Client: My target is the ester cyclase from Alkalilimnicola ehrlichii, possibly just one domain of it: MQTRRPNMSTTDVVRQEVEALKRHSLADMTDRYTEDAVVHDPMYSEPLRGREAIRDDLAAWLRTFPDLEVEMRAILEEGDRYACEIAMTGTHKGPLITPDGELAPSGKRVAMSIGLFGRLDGDRIAEERRYYDLSSIAAQLATTH

The starting design is a 67-residue minibinder: MKKKLETVKKLFGKEYGISNLTADRIELKPREYKGKKVYDLILLDKDDNVSLLIMVSEEQAKKVMSN

A model of the two together, with the target as the first chain:
């Protein structure tokens, strides 16, 4: 009896997630998570649970920043766990809903760095913790153009 | 599909700077926003990537889909 092996390394899985995000693929991005995945994100007071919640969050990002651009800056892995840094930029064209309220579209550009810490189950992400500075986003959007 | 894309460009083209809009499929996903029914209007290209995702009113959604 041969043991089953993952078809992809941990880094390969995370790279596929980032590439799906770069293409703006709701389906492919969502497919990179397990059906019952849990995501912790500063935009939400409670974790996102399951693919529907994760998809809706990505949709919210694309609605707010239709021109979203993403770059992977770094990735480290240990077994089924990873730490990844991505950079994101976009133009504030849709409402941005934060825990502190809504920011109406400003037309301003924003740039942010996001730290991702996660764990795979097989070839999919089962848990991910996201770290980024919402105050920085709000300050950038409040600056006079 | 052509008529629906023309309606999208007419309603939203100036605001979103849309001059070259293509899509293979349009999806409408209902949701609630500030106590009102709204839709995410999702334009998908031939590879199922999002080419445009915007919030629209129920009235705007009806205009797009009635063509």
């Amino acid at each position: 009896m041969q043991t089953r092996r993952p078809n992809m390394s941990t880094t390969d899985v995370v790279r596929q997630e980032v590439e799906a995000l770069k293409r703006h693929s709701l389906a492919d991005m969502t497919d990179r998570y397990t059906e019952d995945a849990v995501v912790h994100d500063p935009m939400y007071s409670e974790p996102l649970r399951g693919r529907e919640a994760i998809r809706d969050d990505l949709a919210a990002w694309l609605r707010t920043f239709p021109d979203l651009e993403v770059e992977m800056r770094a990735i480290l892995e240990e077994g089924d766990r990873y730490a990844c840094e991505i950079a994101m930029t976009g133009t504030h064209k849709g409402p941005l809903i934060t825990p502190d309220g809504e920011l109406a579209p400003s037309g301003k550009r924003v740039a942010m760095s996001i730290g991702l810490f996660g764990r795979l189950d097989g070839d999919r992400i089962a848990e991910e913790r996201r770290y980024y500075d919402l105050s920085s986003i709000a300050a950038q959007l409040a600056t006079t153009h | 599909m052509k008529k629906k894309l023309e309606t999208v460009k007419k309603l939203f083209g100036k605001e979103y700077g849309i001059s070259n809009l293509t899509a293979d499929r349009i999806e409408l996903k209902p949701r609630e926003y500030k106590g009102k029914k709204v839709y995410d209007l999702i334009l998908l290209d031939k590879d199922d990537n999002v080419s445009l995702l915007i919030m629209v009113s129920e009235e705007q959604a009806k205009k797009v889909m009635s063509n």

What does the site look like?

Consultant: The target presents R23, L26, R55, A59, L62 and R63 from helices, and H24, S25, P66, K93, P95, I97 and E102 from loops, so hydrophobic patches lie among charged side chains. The binder meets them with its strands, loops and first helix. Every structure and binding effect discussed here is computed, not measured. Each mutant is compared with the incumbent, the best design so far.

Client: What happens with L53->A, in the binder's third strand?

Consultant: Predicted affinity is far lower. L53 rests against the target's A59 and R63, and with alanine there is no reliable model of the complex. The shorter side chain probably leaves a gap where leucine supplies hydrophobic contact.

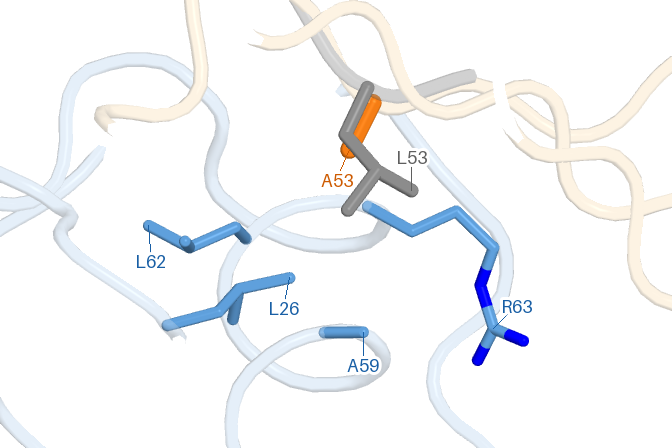
L53->A near the target's L26, A59, L62 and R63, with the old side chain gray, the new one orange and target residues blue. Throughout, dashed lines are the polar contacts of just the one model drawn; only those that persist from model to model count as bonds in the text.

Client: And K34->E, in a binder loop?

Consultant: The predicted effect is negative. K34 forms a salt bridge with the target's E102, whereas glutamate puts one negative charge beside another. Attraction turns into repulsion, which likely explains the loss.

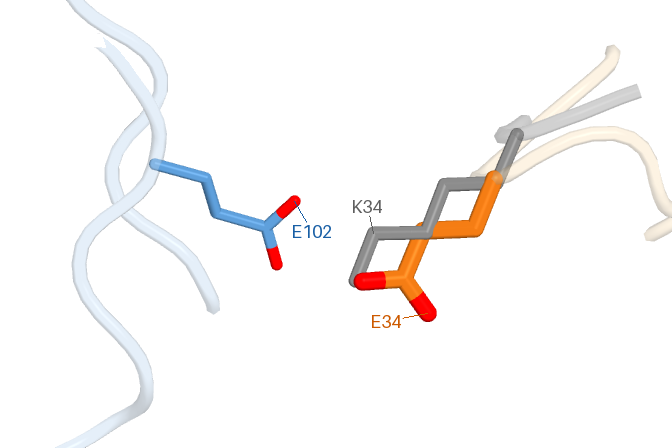
K34->E beside the target's E102.

Client: How does N49->E fare, in another loop?

Consultant: It has a strongly negative predicted effect. N49 lies against the target's R23, so an acid might seem a natural partner, yet the mutant has no dependable binding pose. The contacts leave this unexplained, and a nearby opposite charge is no guarantee of a salt bridge.

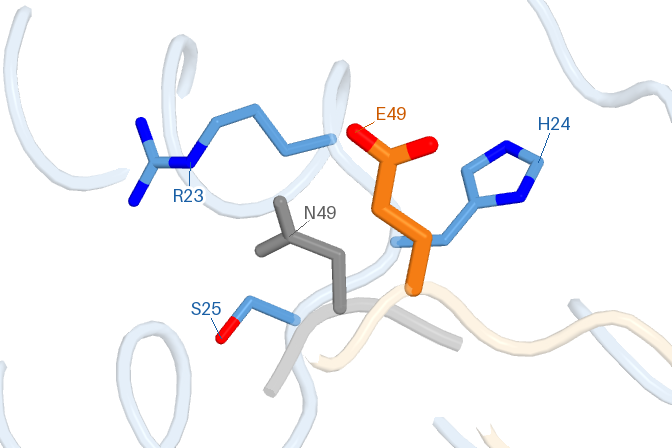
N49->E with the target's R23, H24 and S25.

Client: What about its neighbour, D48->W?

Consultant: Predicted affinity is much lower. D48 only grazes the target's S25, and with tryptophan the binder cannot be placed with confidence. The large ring may crowd the interface or upset the loop's shape.

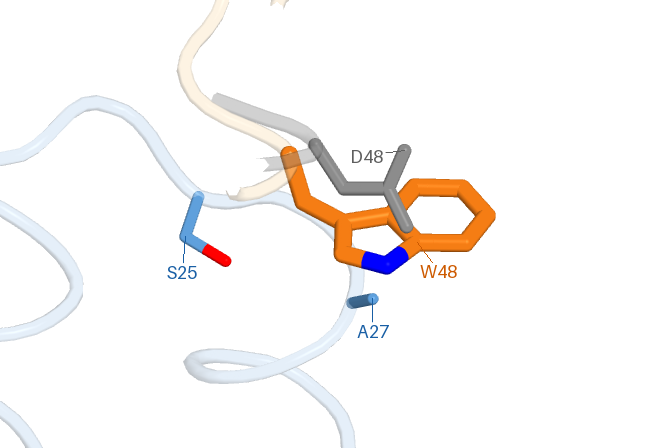
D48->W overlaid on the incumbent's pose, near the target's S25 and A27.

Client: Suppose we take N49->Y?

Consultant: The predicted effect is negative. Tyrosine keeps the contact with the target's R23 and reaches S25 too, while the binder's K29 gains a salt bridge to target E52. Elsewhere, binder R31 stops packing against target R63, and binder Y33 against target E102. The ring may shift the whole binder, so that local gains are paid for across the site.

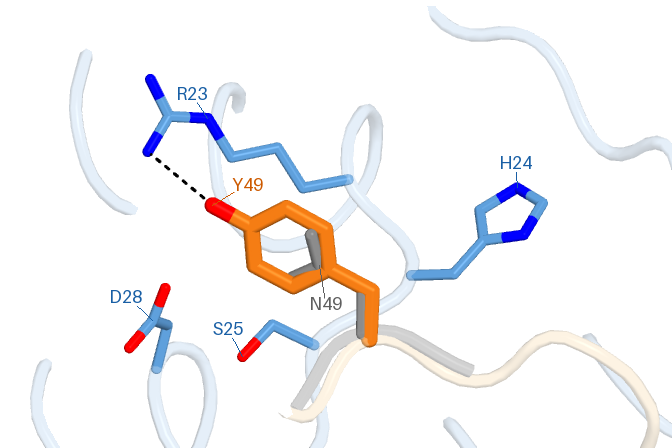
N49->Y among the target's R23, H24, S25 and D28.

Client: What does K29->E do, in the first strand?

Consultant: It leaves predicted affinity far lower. K29 has mixed surroundings, pairing with the target's D56 but sitting close to the positive R55. Glutamate yields no trustworthy pose, perhaps because it would face D56 with a like charge and add an acid near the binder's E27, which already pairs with R55.

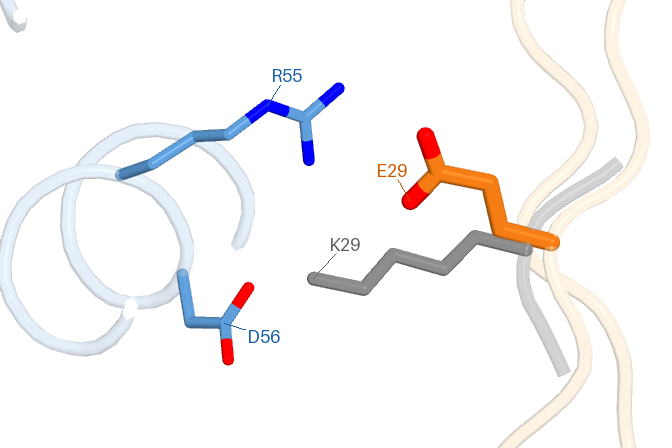
K29->E superimposed on the incumbent's pose, with the target's R55 and D56.

Client: And K29->S at the same position?

Consultant: Predicted affinity is higher, and this mutant becomes the incumbent. Serine makes no lasting contact with the target, giving up both the salt bridge to D56 and the repulsion from R55. Meanwhile the binder's L53 gains packing against target L62. My inference is that either charge conflicts with one of those adjacent target residues, while a small neutral group lets the hydrophobic surfaces settle together.

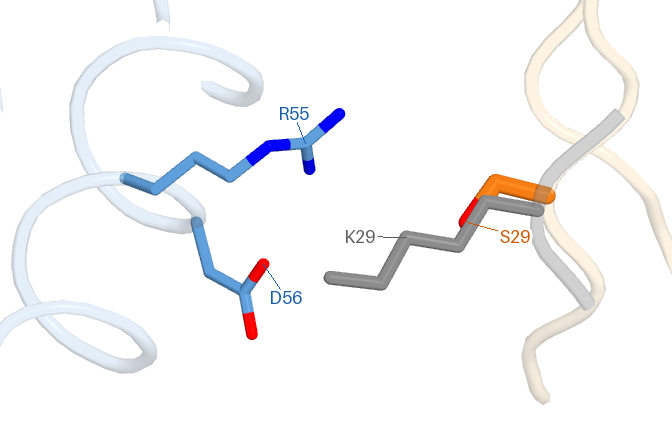
K29->S opposite the target's R55 and D56.

Client: With S29 in place, what comes of D48->G?

Consultant: The predicted effect is negative. Glycine brushes the target's S25 much as aspartate does, but the binder's D40 loses its packing against target R63. Since both a larger and a smaller residue do worse here, D48 may help shape its loop, which glycine would make more flexible.

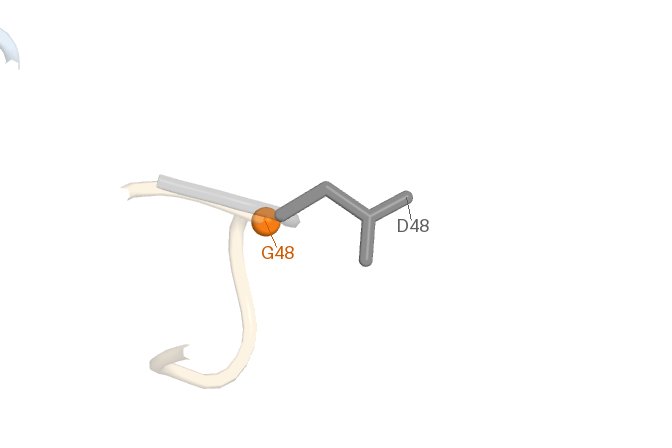
D48->G, with no target residue close enough to be drawn.

Client: How about Y16->R, in the first helix?

Consultant: Predicted affinity comes out much lower. In the incumbent, Y16 lies against the target's P66 and K93. Arginine trades that packing for a hydrogen bond to the K93 backbone, and binder L53 loses touch with target L62. An aromatic face suits a proline ring and the carbon chain of a lysine, and the hydrogen bond seems a poor substitute.

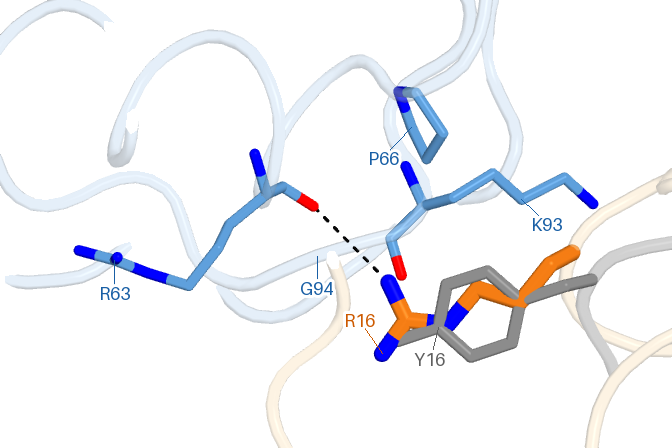
Y16->R near the target's R63, P66, K93 and G94.

Client: What is the result for the loop mutation V50->I?

Consultant: The predicted effect is negative, and large. V50 makes a backbone-to-backbone hydrogen bond with the target's H24 and nestles against H24, L26 and L62. Isoleucine keeps the hydrogen bond and the packing on H24 and L26, but neither it nor binder L53 now packs against L62. The fit appears so close that one extra carbon holds the surfaces apart.

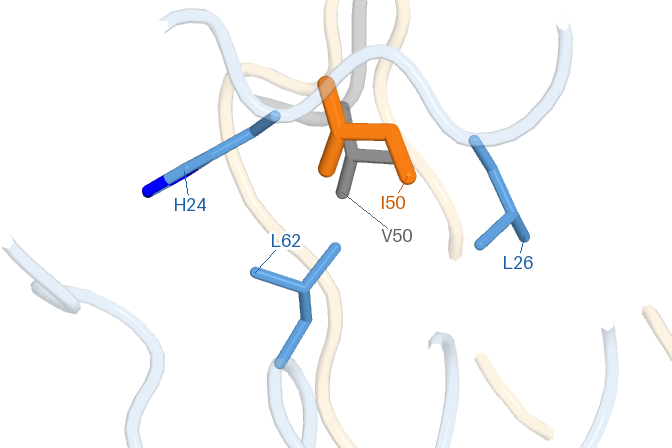
V50->I with the target's H24, L26 and L62.

Client: What if we go back to the third strand with L53->W?

Consultant: Predicted affinity is far lower. The incumbent's leucine fits against the target's A59, L62 and R63, while the tryptophan mutant finds no convincing pose. Taken with the alanine result, this suggests a space of limited size that needs to be filled without being overfilled.

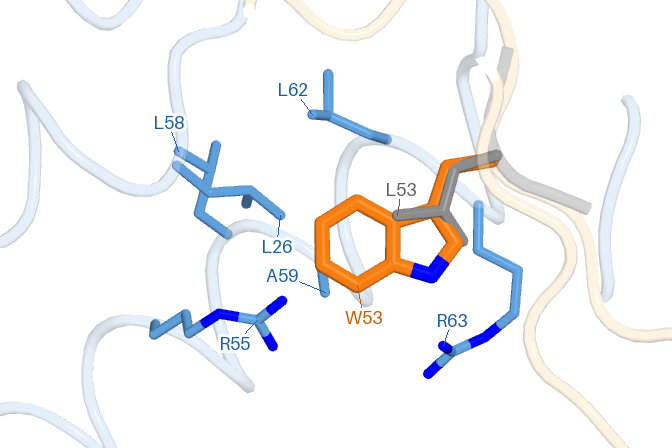
L53->W laid onto the incumbent's pose, among the target's L26, R55, L58, A59, L62 and R63.

Client: And Y16->D?

Consultant: The predicted effect is strongly negative. Aspartate removes the ring that covers the target's P66 and K93, and the complex is no longer modelled reliably. An acid could in principle pair with K93, but both charges do badly at this position, which points to packing as the requirement.

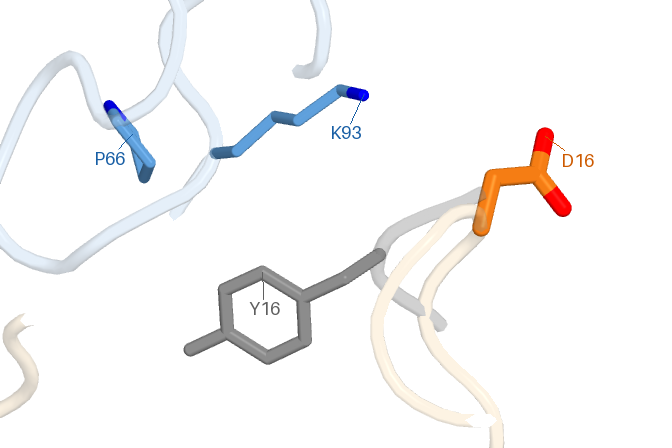
Y16->D beside the target's P66 and K93.

Client: How does Y33->H compare, in the first strand?

Consultant: Predicted affinity is about the same, so the incumbent stays. Y33 packs against the target's I97 and hydrogen-bonds to E102. Histidine keeps the hydrogen bond but loses the I97 contact, and binder D40 no longer packs against target R63. A ring able to donate a hydrogen bond may be enough here.

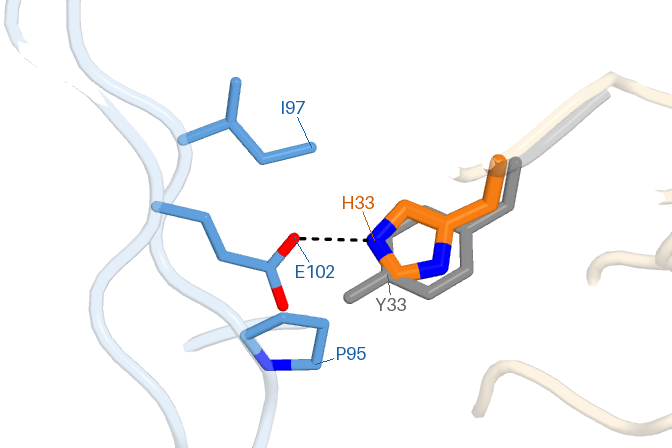
Y33->H with the target's P95, I97 and E102.

Client: What about K34->F, next door?

Consultant: It has a large negative predicted effect. Phenylalanine cannot make lysine's salt bridge to the target's E102, and no well-defined pose emerges. Both replacements of K34 remove the positive charge and both do worse, so that pairing probably helps anchor the loop.

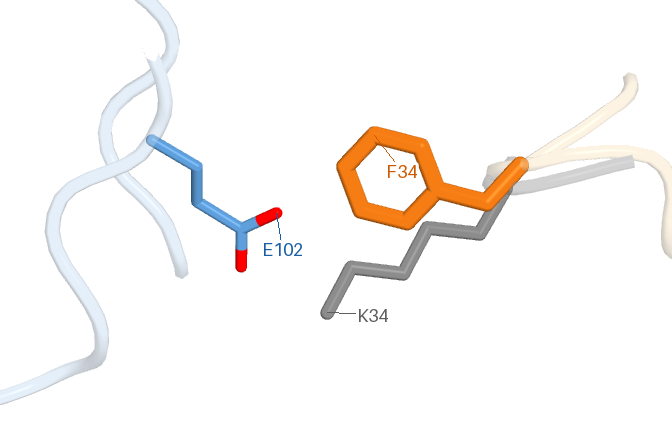
K34->F overlaid on the incumbent's pose, beside the target's E102.

Client: And I42->T, in the second strand?

Consultant: Predicted affinity is much lower. I42 makes only glancing contact with the target's R55, threonine makes none consistently, and binder Y33 comes away from target I97. These changes hardly explain so large a drop, especially as Y33->H loses I97 at no clear cost. Isoleucine may instead support the binder's own hydrophobic packing.

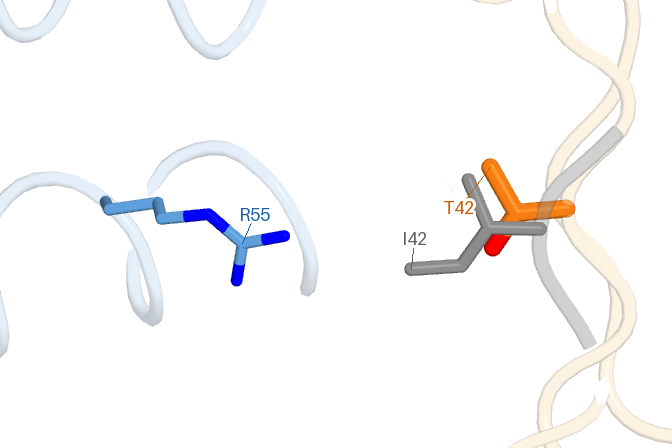
I42->T near the target's R55.

Client: What does L53->E give?

Consultant: A strongly negative predicted effect. Leucine's contacts with the target's A59, L62 and R63 give way to an uncertain pose. Although R63 is positive, glutamate would probably have to bury its charge against A59 and L62. This position seems to need leucine's nonpolar character as well as its size.

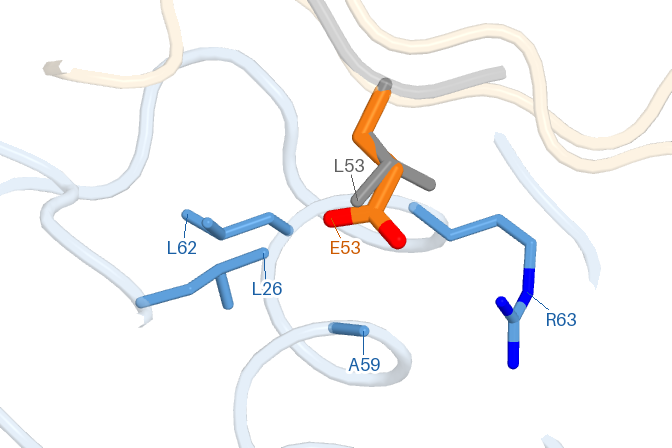
L53->E superimposed on the incumbent's pose, with the target's L26, A59, L62 and R63.

Client: And R31->L, in the first strand?

Consultant: The predicted effect is positive, and the mutant takes over as the incumbent. R31 packs against the target's R63, bringing two positive charges together, whereas leucine touches it only lightly. Binder D40 loses its packing against R63 but keeps the salt bridge. Relief of repulsion is the likely benefit, since there is less contact than before.

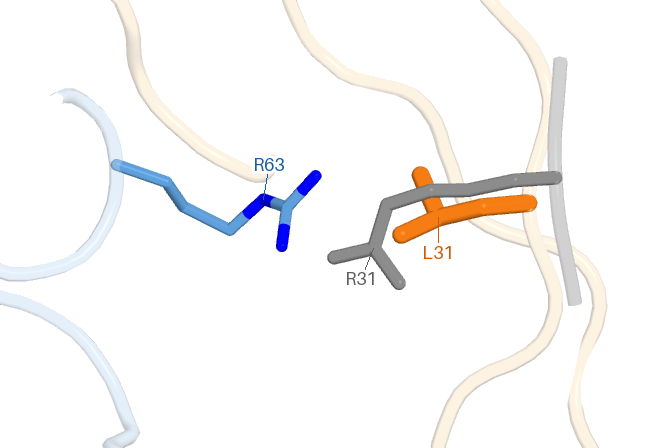
R31->L beside the target's R63.

Client: Which design is best overall?

Consultant: The one carrying K29->S/R31->L, which has higher predicted affinity than the starting design and a confidently modelled interface: MKKKLETVKKLFGKEYGISNLTADRIELSPLEYKGKKVYDLILLDKDDNVSLLIMVSEEQAKKVMSN

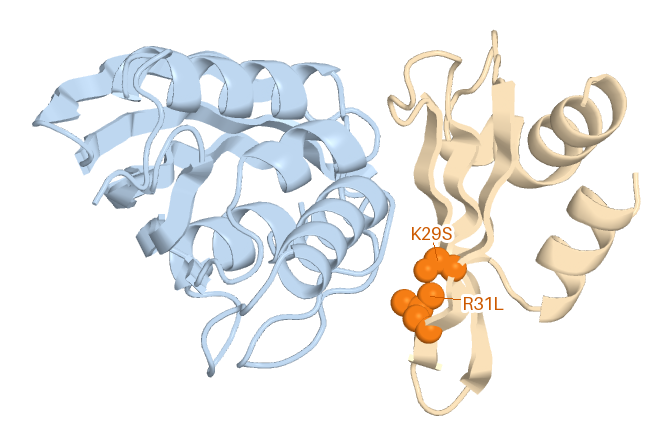
The whole final complex, with the target pale blue, the binder pale orange and the side chains changed by K29->S/R31->L as orange spheres.

Client: So what does this target want from a binder?

Consultant: The predictions favor closely fitted aliphatic side chains at the centre. Binder V50 meets the target's H24, L26 and L62, with a backbone hydrogen bond to H24, and binder L53 meets A59, L62 and R63. Extra bulk is disfavored at both, as is a smaller or acidic residue at 53. Binder Y16 supplies an aromatic face for target P66 and K93 that neither arginine nor aspartate replaces.

Around these, the predictions favor a positive residue at binder position 34 and a hydrogen-bonding ring, tyrosine or histidine, at 33, both facing target E102. The final model also pairs binder E27 with target R55 and binder D40 with target R63, packs binder M55 against target R63 and P95, and has a backbone hydrogen bond between binder E15 and target K93, though no mutant tests those positions. Binder I42, D48 and N49 are best left as they are, despite their modest contacts.

Finally, the predictions favor neutral residues at binder positions 29 and 31. Avoid crowding the target's R55 and R63 with positive charge, and do not assume an acid is the remedy: at 29, a small uncharged serine does best, even at the price of a salt bridge.